# Mutating a minibinder against a Boletus edulis protein

The target was the ribonuclease H1 N-terminal domain-containing protein of Boletus edulis BED1.

Target sequence: MPVVTAPPVPTLLDSPVTTVKVNGQTIYRKTYKGTDFDVPKEDSEGPFYVITKGYRIGIIDNWGVASDAVTGVSGAVFCKVDTMEAALAKMLRAIDSKAAKVLEKK

Starting minibinder: SAEAKALFAELLRRGPADWTDEEIDRAASLFGNNDFADAIFDYLEEEYGLEEVTWENFREAMRPVLEREYRRRFLQ

The predicted pose of the binder on its target:
């Protein structure tokens, strides 16, 4: 019957990236259904660390940076994938299922 | 990363029987090496079938992965 819905991953790959400076560090972000998440530089070849629960959420290609969001964080959930398309699919699936959450420091 | 390399070399030199949890935690906090993190993810997938991991999974995997690196470098 209907076959017209495009997958959200290709649409989001084309979406604009927001650039934000935090403490002198440049951070790239995308937004899906009102949820902001980190993305790596456009030409990143990975690896891609996908953080769906942590002190920050998103797709990060450097473990030194990614570890700050998950090290010692009770409730953190993250994975490694090999492509940006797979990373976006995981991030969007987590947002759609309401599993994505920025955890509060205590 | 120079601090992380020095700590990793010290841990490998001393051998895995003497590694404390605090030394492993310090290595993790100084760890900026994608290759070592990737080895931990691979270990968790291979040994436990875990694709998505928690910090606790990742932390528990650090010692066996460091032990494997010690065996590879010094016992062969």
């Amino acid at each position: 019957m209907p076959v017209v819905t495009a997958p959200p991953v290709p649409t989001l790959l084309d979406s604009p990236v927001t650039t934000v400076k935090v403490n002198g560090q440049t951070i790239y972000r995308k937004t899906y259904k009102g949820t902001d998440f980190d993305v790596p530089k456009e030409d990143s070849e990975g690896p891609f660390y996908v953080i769906t629960k942590g002190y920050r959420i998103g797709i990060i290609d450097n473990w030194g940076v990614a570890s700050d969001a998950v090290t010692g964080v009770s409730g953190a959930v993250f994975c490694k994938v090999d492509t940006m398309e797979a990373a976006l699919a995981k991030m969007l699936r987590a947002i759609d299922s309401k599993a994505a959450k920025v955890l509060e420091k205590k | 990363s120079a601090e992380a390399k020095a700590l990793f070399a010290e841990l490998l030199r001393r051998g895995p029987a003497d590694w404390t949890d605090e030394e492993i935690d310090r290595a993790a906090s100084l760890f900026g090496n994608n290759d070592f993190a990737d080895a931990i993810f691979d270990y968790l997938e291979e040994e436990y079938g875990l694709e998505e991991v928690t910090w606790e999974n990742f932390r528990e995997a650090m010692r066996p992965v460091l032990e494997r690196e010690y065996r590879r470098r010094f016992l062969q």

All structures and binding outcomes here are computed predictions, not measurements.

## Round 1

The starting design, the first template, received Phe31→Ala/Ala37→Glu/Trp55→Tyr/Glu56→Thr. Ala37 had rested against the target's Trp63, and Trp55 against its Thr71 and Gly72, while Phe31 and Glu56 only grazed the surface. The mutations were predicted to destabilize the complex and were discarded.

Tyr55 spread along target residues Val70 to Val73, but the binder's Asn34 lost several contacts. Placing charged Glu37 against the target's tryptophan may have disturbed that neighborhood.

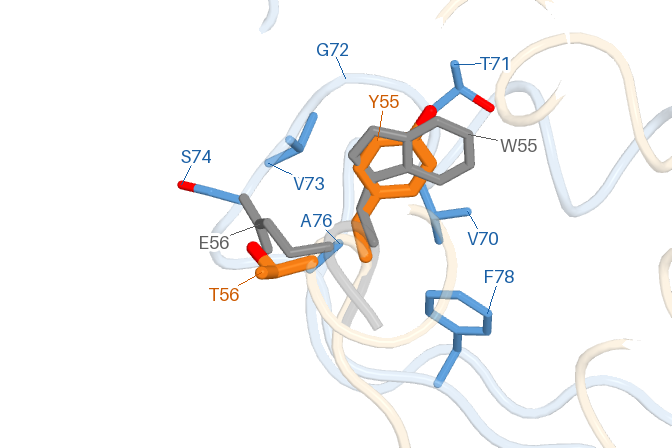
Trp55→Tyr/Glu56→Thr near target Val70 to Ser74, with old side chains gray, new ones orange and target residues blue. In every panel, a dashed line is a polar contact in that particular model; some don't hold up in repeat predictions, and the text doesn't count them.

## Round 2

In Asn34→Ala/Glu52→Tyr, the asparagine had touched the target's Pro47 and Tyr49 and hydrogen-bonded to its backbone at Asp61 and Trp63. Glu52 had lain against target Val77. Predicted binding stayed about level, and the template was kept.

Ala34 only brushed target Trp63, whereas Tyr52 reached the target's Val77, Cys79 and Lys90. The larger ring may have offset the lost hydrogen bonds.

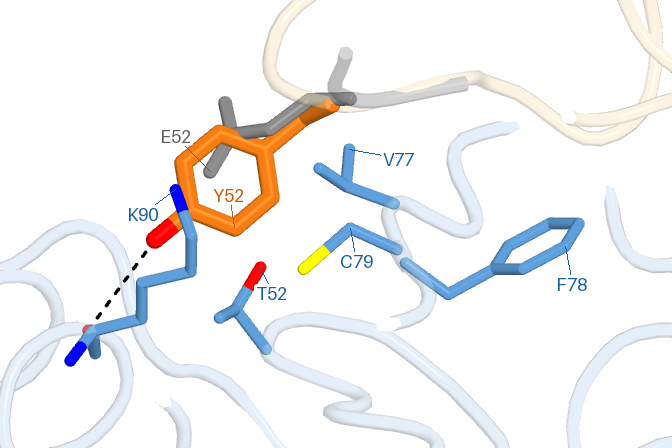
Glu52→Tyr beside target Val77, Cys79 and Lys90.

## Round 3

Asn34→Asp/Phe41→Val/Glu51→Gln altered the same asparagine, a phenylalanine lying among the target's Tyr49, Trp63, Phe78, Cys79 and Lys80, and a glutamate salt-bridged to its Lys90. Predicted binding worsened sharply, and the set was rejected.

No reliable bound arrangement emerged. Valine probably could not fill the ring's place, and aspartate lacks asparagine's hydrogen-bond donor.

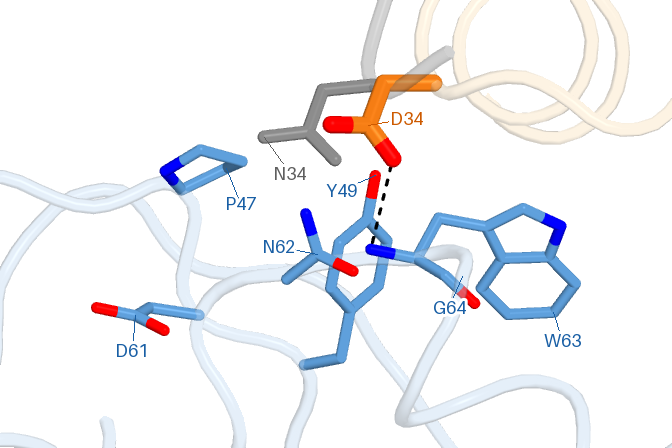
Asn34→Asp near target Pro47, Tyr49, Asp61 and Trp63.

## Round 4

Asp38→Trp/Glu51→Met/Val53→His/Glu56→Asp replaced the aspartate hydrogen-bonded to target Tyr49 and the valine paired, backbone to backbone, with target Phe78. Glu51 had held its salt bridge, and Glu56 had skimmed target Ser74. The modeled complex was strongly destabilized, so the template stood.

The binder's placement became uncertain. Bulkier side chains at positions 38 and 53 may have crowded the interface.

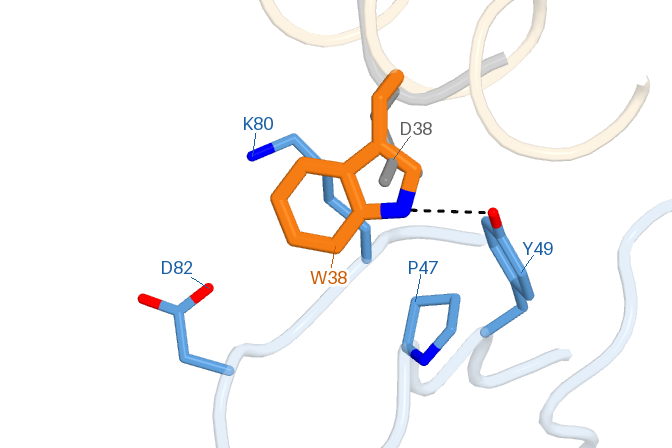
Asp38→Trp near target Pro47, Tyr49 and Lys80.

## Round 5

Phe41→Ser/Asp42→Trp/Glu51→Asp changed the central phenylalanine and the acids paired with the target's Lys80 and Lys90, respectively. Predicted binding went down steeply, and the variant was dropped.

The model found no dependable fit. Small, polar serine would likely leave the target's aromatic patch uncovered, although the other mutations could have contributed.

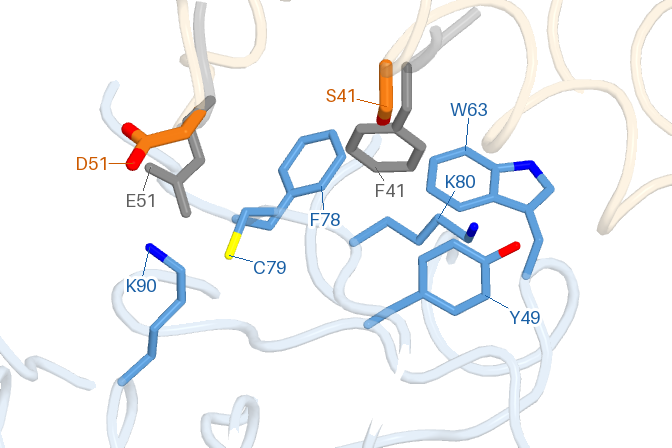
Phe41→Ser/Glu51→Asp with target Tyr49, Trp63, Phe78, Lys80 and Lys90.

## Round 6

Ala37→Met/Glu51→Asp/Trp55→Thr/Phe58→Ser enlarged the alanine beside target Trp63, shortened the acid facing target Lys90 and removed two aromatics. Trp55 had covered the target's Thr71 and Gly72, and Phe58 its Trp63 and Phe78. Binding was predicted to worsen greatly, and none was retained.

New contacts could not be assigned with confidence. Losing both rings plausibly removed too much nonpolar surface.

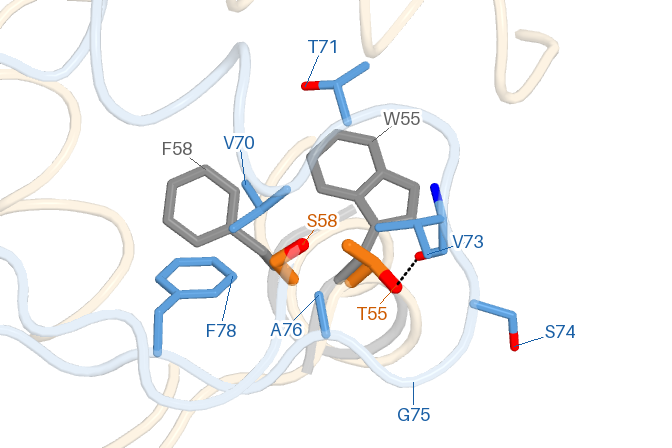
Trp55→Thr/Phe58→Ser near target Val70, Thr71, Val73 and Phe78.

## Round 7

Phe31→Gln/Phe58→Tyr exchanged one ring lightly touching the target's Trp63, Gly64 and Ser67 and another set against its Trp63 and Phe78. The pair left the predicted stability essentially unchanged and was not adopted.

Gln31 hydrogen-bonded to target Asp68. Tyr58 kept both aromatic partners and added a hydrogen bond to target Trp63, suggesting room for a hydroxyl. Elsewhere, the binder's Asn34 lost some packing and its Asp42 lost the salt bridge.

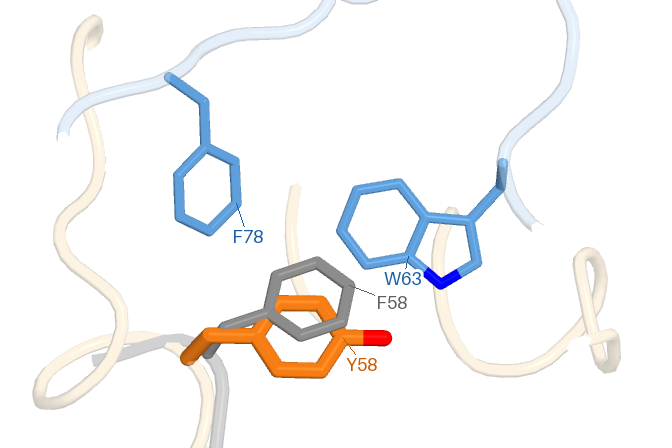
Phe58→Tyr beside target Trp63 and Phe78.

## Round 8

Glu51→Gln/Val53→Ala/Glu56→Gln neutralized the acids near the target's Lys90 and Ser74 and trimmed the valine against its Phe78. Predicted binding stayed put, as did the template.

Ala53 preserved both packing and backbone pairing with target Phe78, consistent with an interaction that needs little side chain. Gln56 made no lasting contact. The salt bridges from binder positions 42 and 51 disappeared, so neither seemed essential.

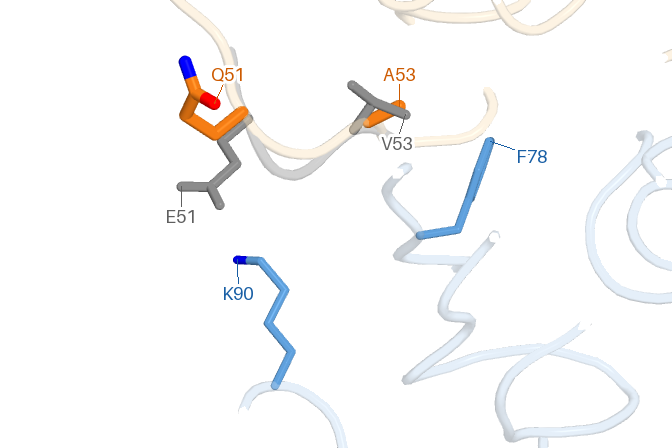
Val53→Ala/Glu51→Gln with target Phe78 and Lys90.

## Round 9

Asp42→Phe/Trp55→Leu/Phe58→Leu replaced the partner of target Lys80 and the rings covering the target's Thr71, Gly72, Trp63 and Phe78. Predicted binding worsened severely, and the mutations were set aside.

No convincing complex formed in the model. Leucine is hydrophobic but lacks a broad, flat face, so shape may have mattered as well as nonpolar character.

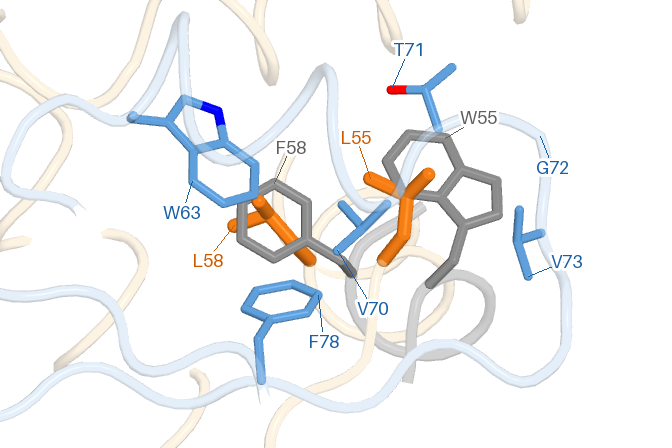
Trp55→Leu/Phe58→Leu near target Trp63, Thr71, Gly72 and Phe78.

## Round 10

Ala37→Lys/Phe41→Lys/Glu52→Gln/Glu56→Arg changed both helix 3 residues that touched target Trp63, along with the glutamates near the target's Val77 and Ser74. The combination was predicted to destabilize the complex heavily and was discarded.

The binding geometry was unresolved. The lysines would have brought positive charge into an aromatic patch bordered by the target's own Lys80, probably at considerable cost.

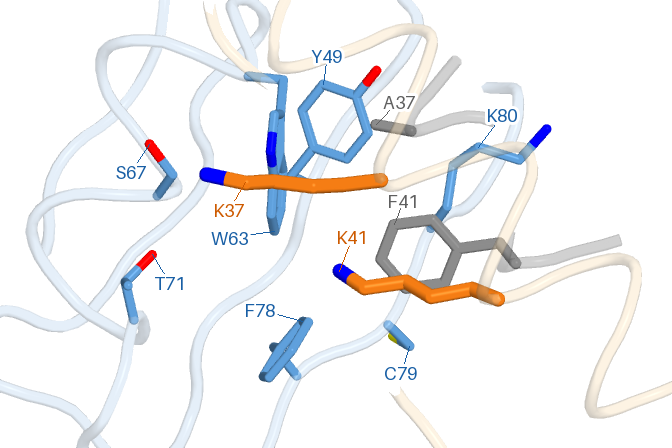
Phe41→Lys/Ala37→Lys laid onto the template's pose, near target Tyr49, Trp63, Phe78 and Lys80.

## Round 11

Phe41→Glu/Trp55→Tyr altered the ring amid the target's Tyr49, Trp63 and Phe78 and the ring against its Thr71 and Gly72. Predicted binding fell a long way, and the template remained.

The binder could not be placed reliably. Because Tyr55 had allowed a defined complex in round 1, the likelier cause was the carboxylate at position 41, which would be costly to bury.

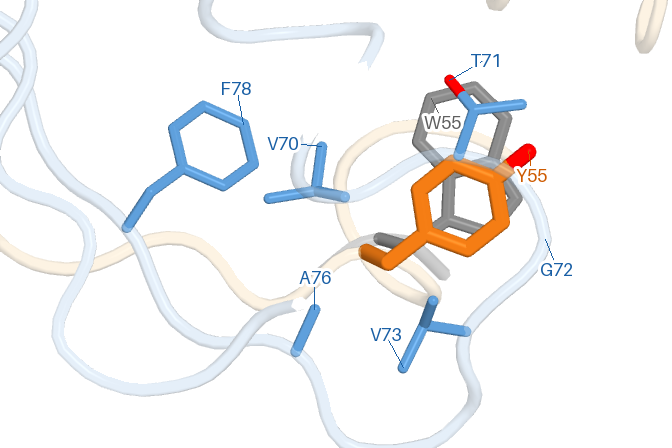
Trp55→Tyr near target Val70 to Val73, Ala76 and Phe78.

## Round 12

Asn34→Asp/Ala37→Gly modified the asparagine bonded to the target backbone and the alanine against target Trp63. Predicted binding worsened drastically, and the pair was rejected.

Neither new residue kept a steady contact, and the binder's Phe41 parted from target Trp63. Since round 2 had tolerated alanine at position 34, lost hydrogen bonds seemed an incomplete explanation. Negative charge near target Asp61, or glycine loosening the helix, may have mattered more.

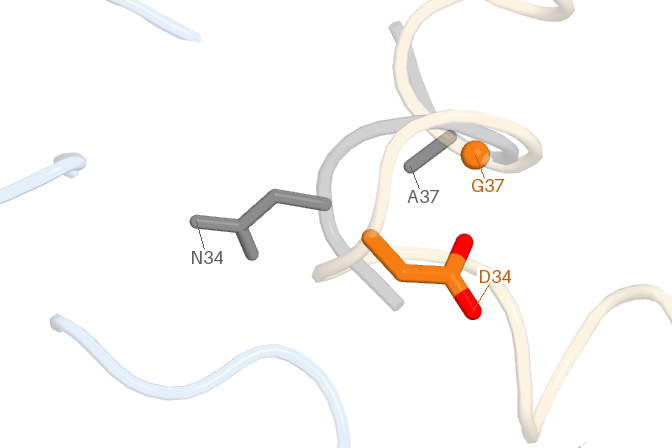
Asn34→Asp/Ala37→Gly with the old binder laid onto the new pose, and no target residue close enough to draw.

## Round 13

In Ala28→Ser/Ser29→Leu/Asp38→Asn/Pro64→Gly, only Asp38 had steadily touched the target, hydrogen-bonding to its Tyr49 and leaning on its Lys80. The mutations were predicted to stabilize the complex, and the variant became the template.

Asn38 kept those interactions, while Gly64 made none. Ser28 hydrogen-bonded to target Thr71, Leu29 settled against the target's Ser67 and Thr71, and the binder's Asp25 also reached that threonine. Bringing helix 2 into the interface was a plausible source of the gain, although no mutation was tested alone.

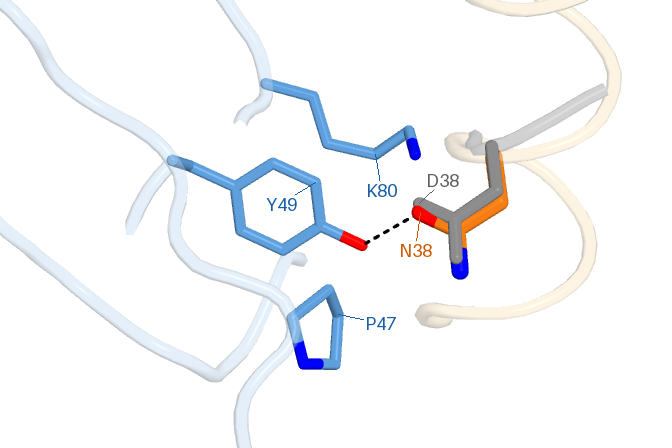
Asp38→Asn with target Pro47, Tyr49 and Lys80.

## Round 14

Arg14→Leu/Glu51→Arg changed a helix 1 residue with no stable target contact and reversed the charge paired with target Lys90. Predicted binding went up, and both mutations were carried forward.

Leu14 stayed off the interface, and Arg51 only brushed target residues Phe78 to Lys80. The binder's Glu52 took over the salt bridge to target Lys90. That exchange could explain why the reversal was tolerated, but hardly the improvement.

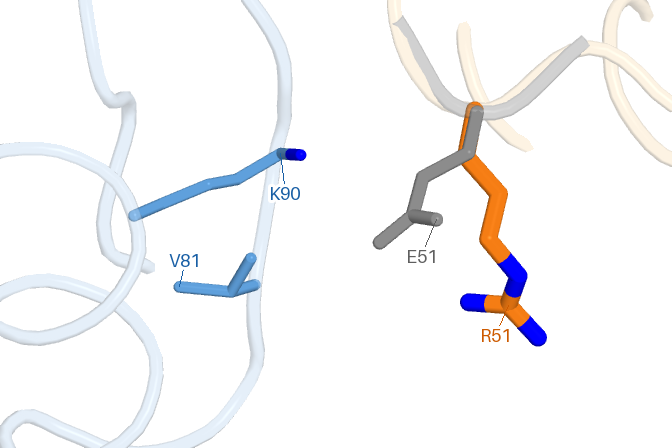
Glu51→Arg near target Val81 and Lys90.

## Round 15

Asn34→Phe/Glu52→Phe/Val53→Leu/Phe58→Asn replaced the hydrogen-bonding asparagine, the new partner of target Lys90, and two residues resting on target Phe78. Binding was predicted to worsen greatly, so the round 14 template was kept.

The model gave no trustworthy arrangement. Position 52 had accepted a ring in round 2, making bulk at 34 or 53, or the missing ring at 58, more likely explanations.

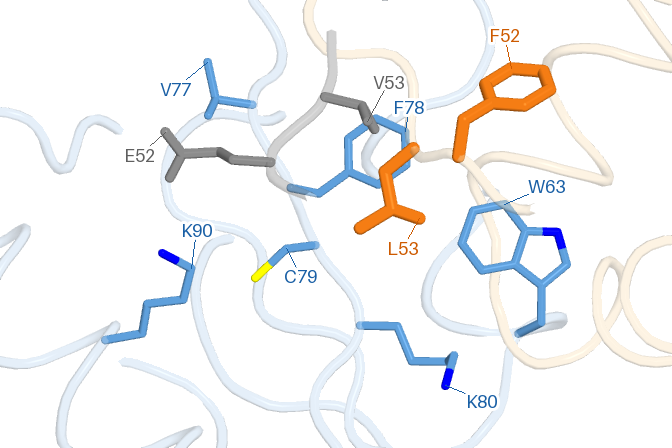
Glu52→Phe/Val53→Leu laid onto the template's pose, near target Val77, Phe78 and Lys90.

## Round 16

Asp18→Arg/Ile24→Leu/Asn57→Gln involved only residues without persistent target contacts. The set stabilized the predicted complex and produced a new template.

The replacements also stayed clear of the target. The binder's Ser28 gained packing against target Thr71, while its Phe41 lost contact with target Trp63 and its Trp55 with target Phe78. These shifts did not explain the gain, which may have arisen within the binder's own fold.

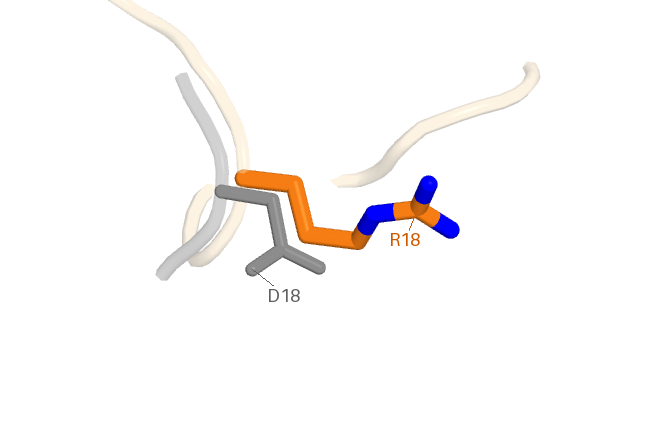
Asp18→Arg, with no target residue close enough to draw.

## Round 17

In Leu29→Arg/Asn38→Thr, the leucine had covered the target's Ser67 and Thr71, and the asparagine by then lay only against its Lys80. Predicted binding stayed about the same, and the template was retained.

Arg29 still touched target Thr71, presumably through its aliphatic stem, and Thr38 still met target Lys80. Both positions appeared to allow some variety.

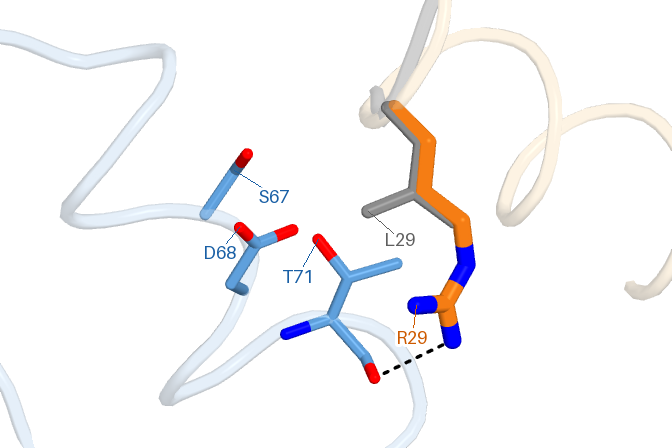
Leu29→Arg near target Ser67, Asp68 and Thr71.

## What the predictions favor

The best design combined the mutations of rounds 13, 14 and 16. It had a confidently modeled interface and was predicted to bind far better than the start.

Final minibinder: SAEAKALFAELLRLGPARWTDEELDRASLLFGNNDFANAIFDYLEEEYGLREVTWEQFREAMRGVLEREYRRRFLQ

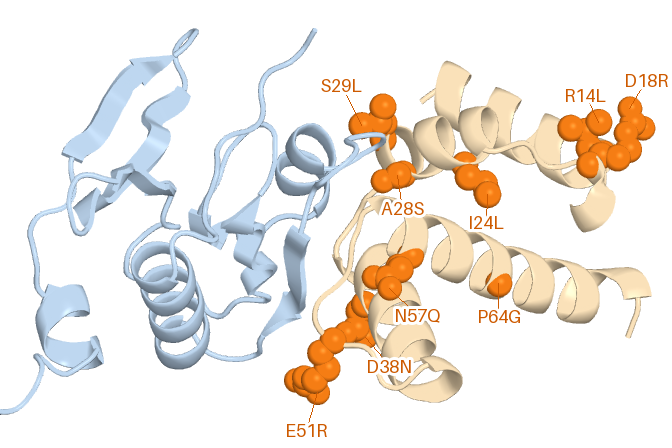
The final complex, with the target pale blue, the binder pale orange and side chains that differ from the start as orange spheres.

Because mutations came in groups, individual preferences remain inferences. The predictions favor an aromatic core: binder Phe41 against the target's Tyr49 and Phe78, and phenylalanine or tyrosine at 58 against its Trp63 and Phe78. Around this core, they favor Trp55 over target Val70 to Gly72, Ser28 and Leu29 at target Thr71, and Asn34 bonded to the target backbone. Alanine suits binder position 37, a modest polar residue suits 38, and valine or alanine at 53 preserves backbone pairing with target Phe78. The salt bridges from positions 42 and 51 appear dispensable.

The substitutions to avoid, each seen only in variants with poorer predicted binding, are small or charged residues at binder position 41, nonaromatic residues at 55 and 58, aspartate or phenylalanine at 34, tryptophan at 38, and anything larger than the original at 37 or 53.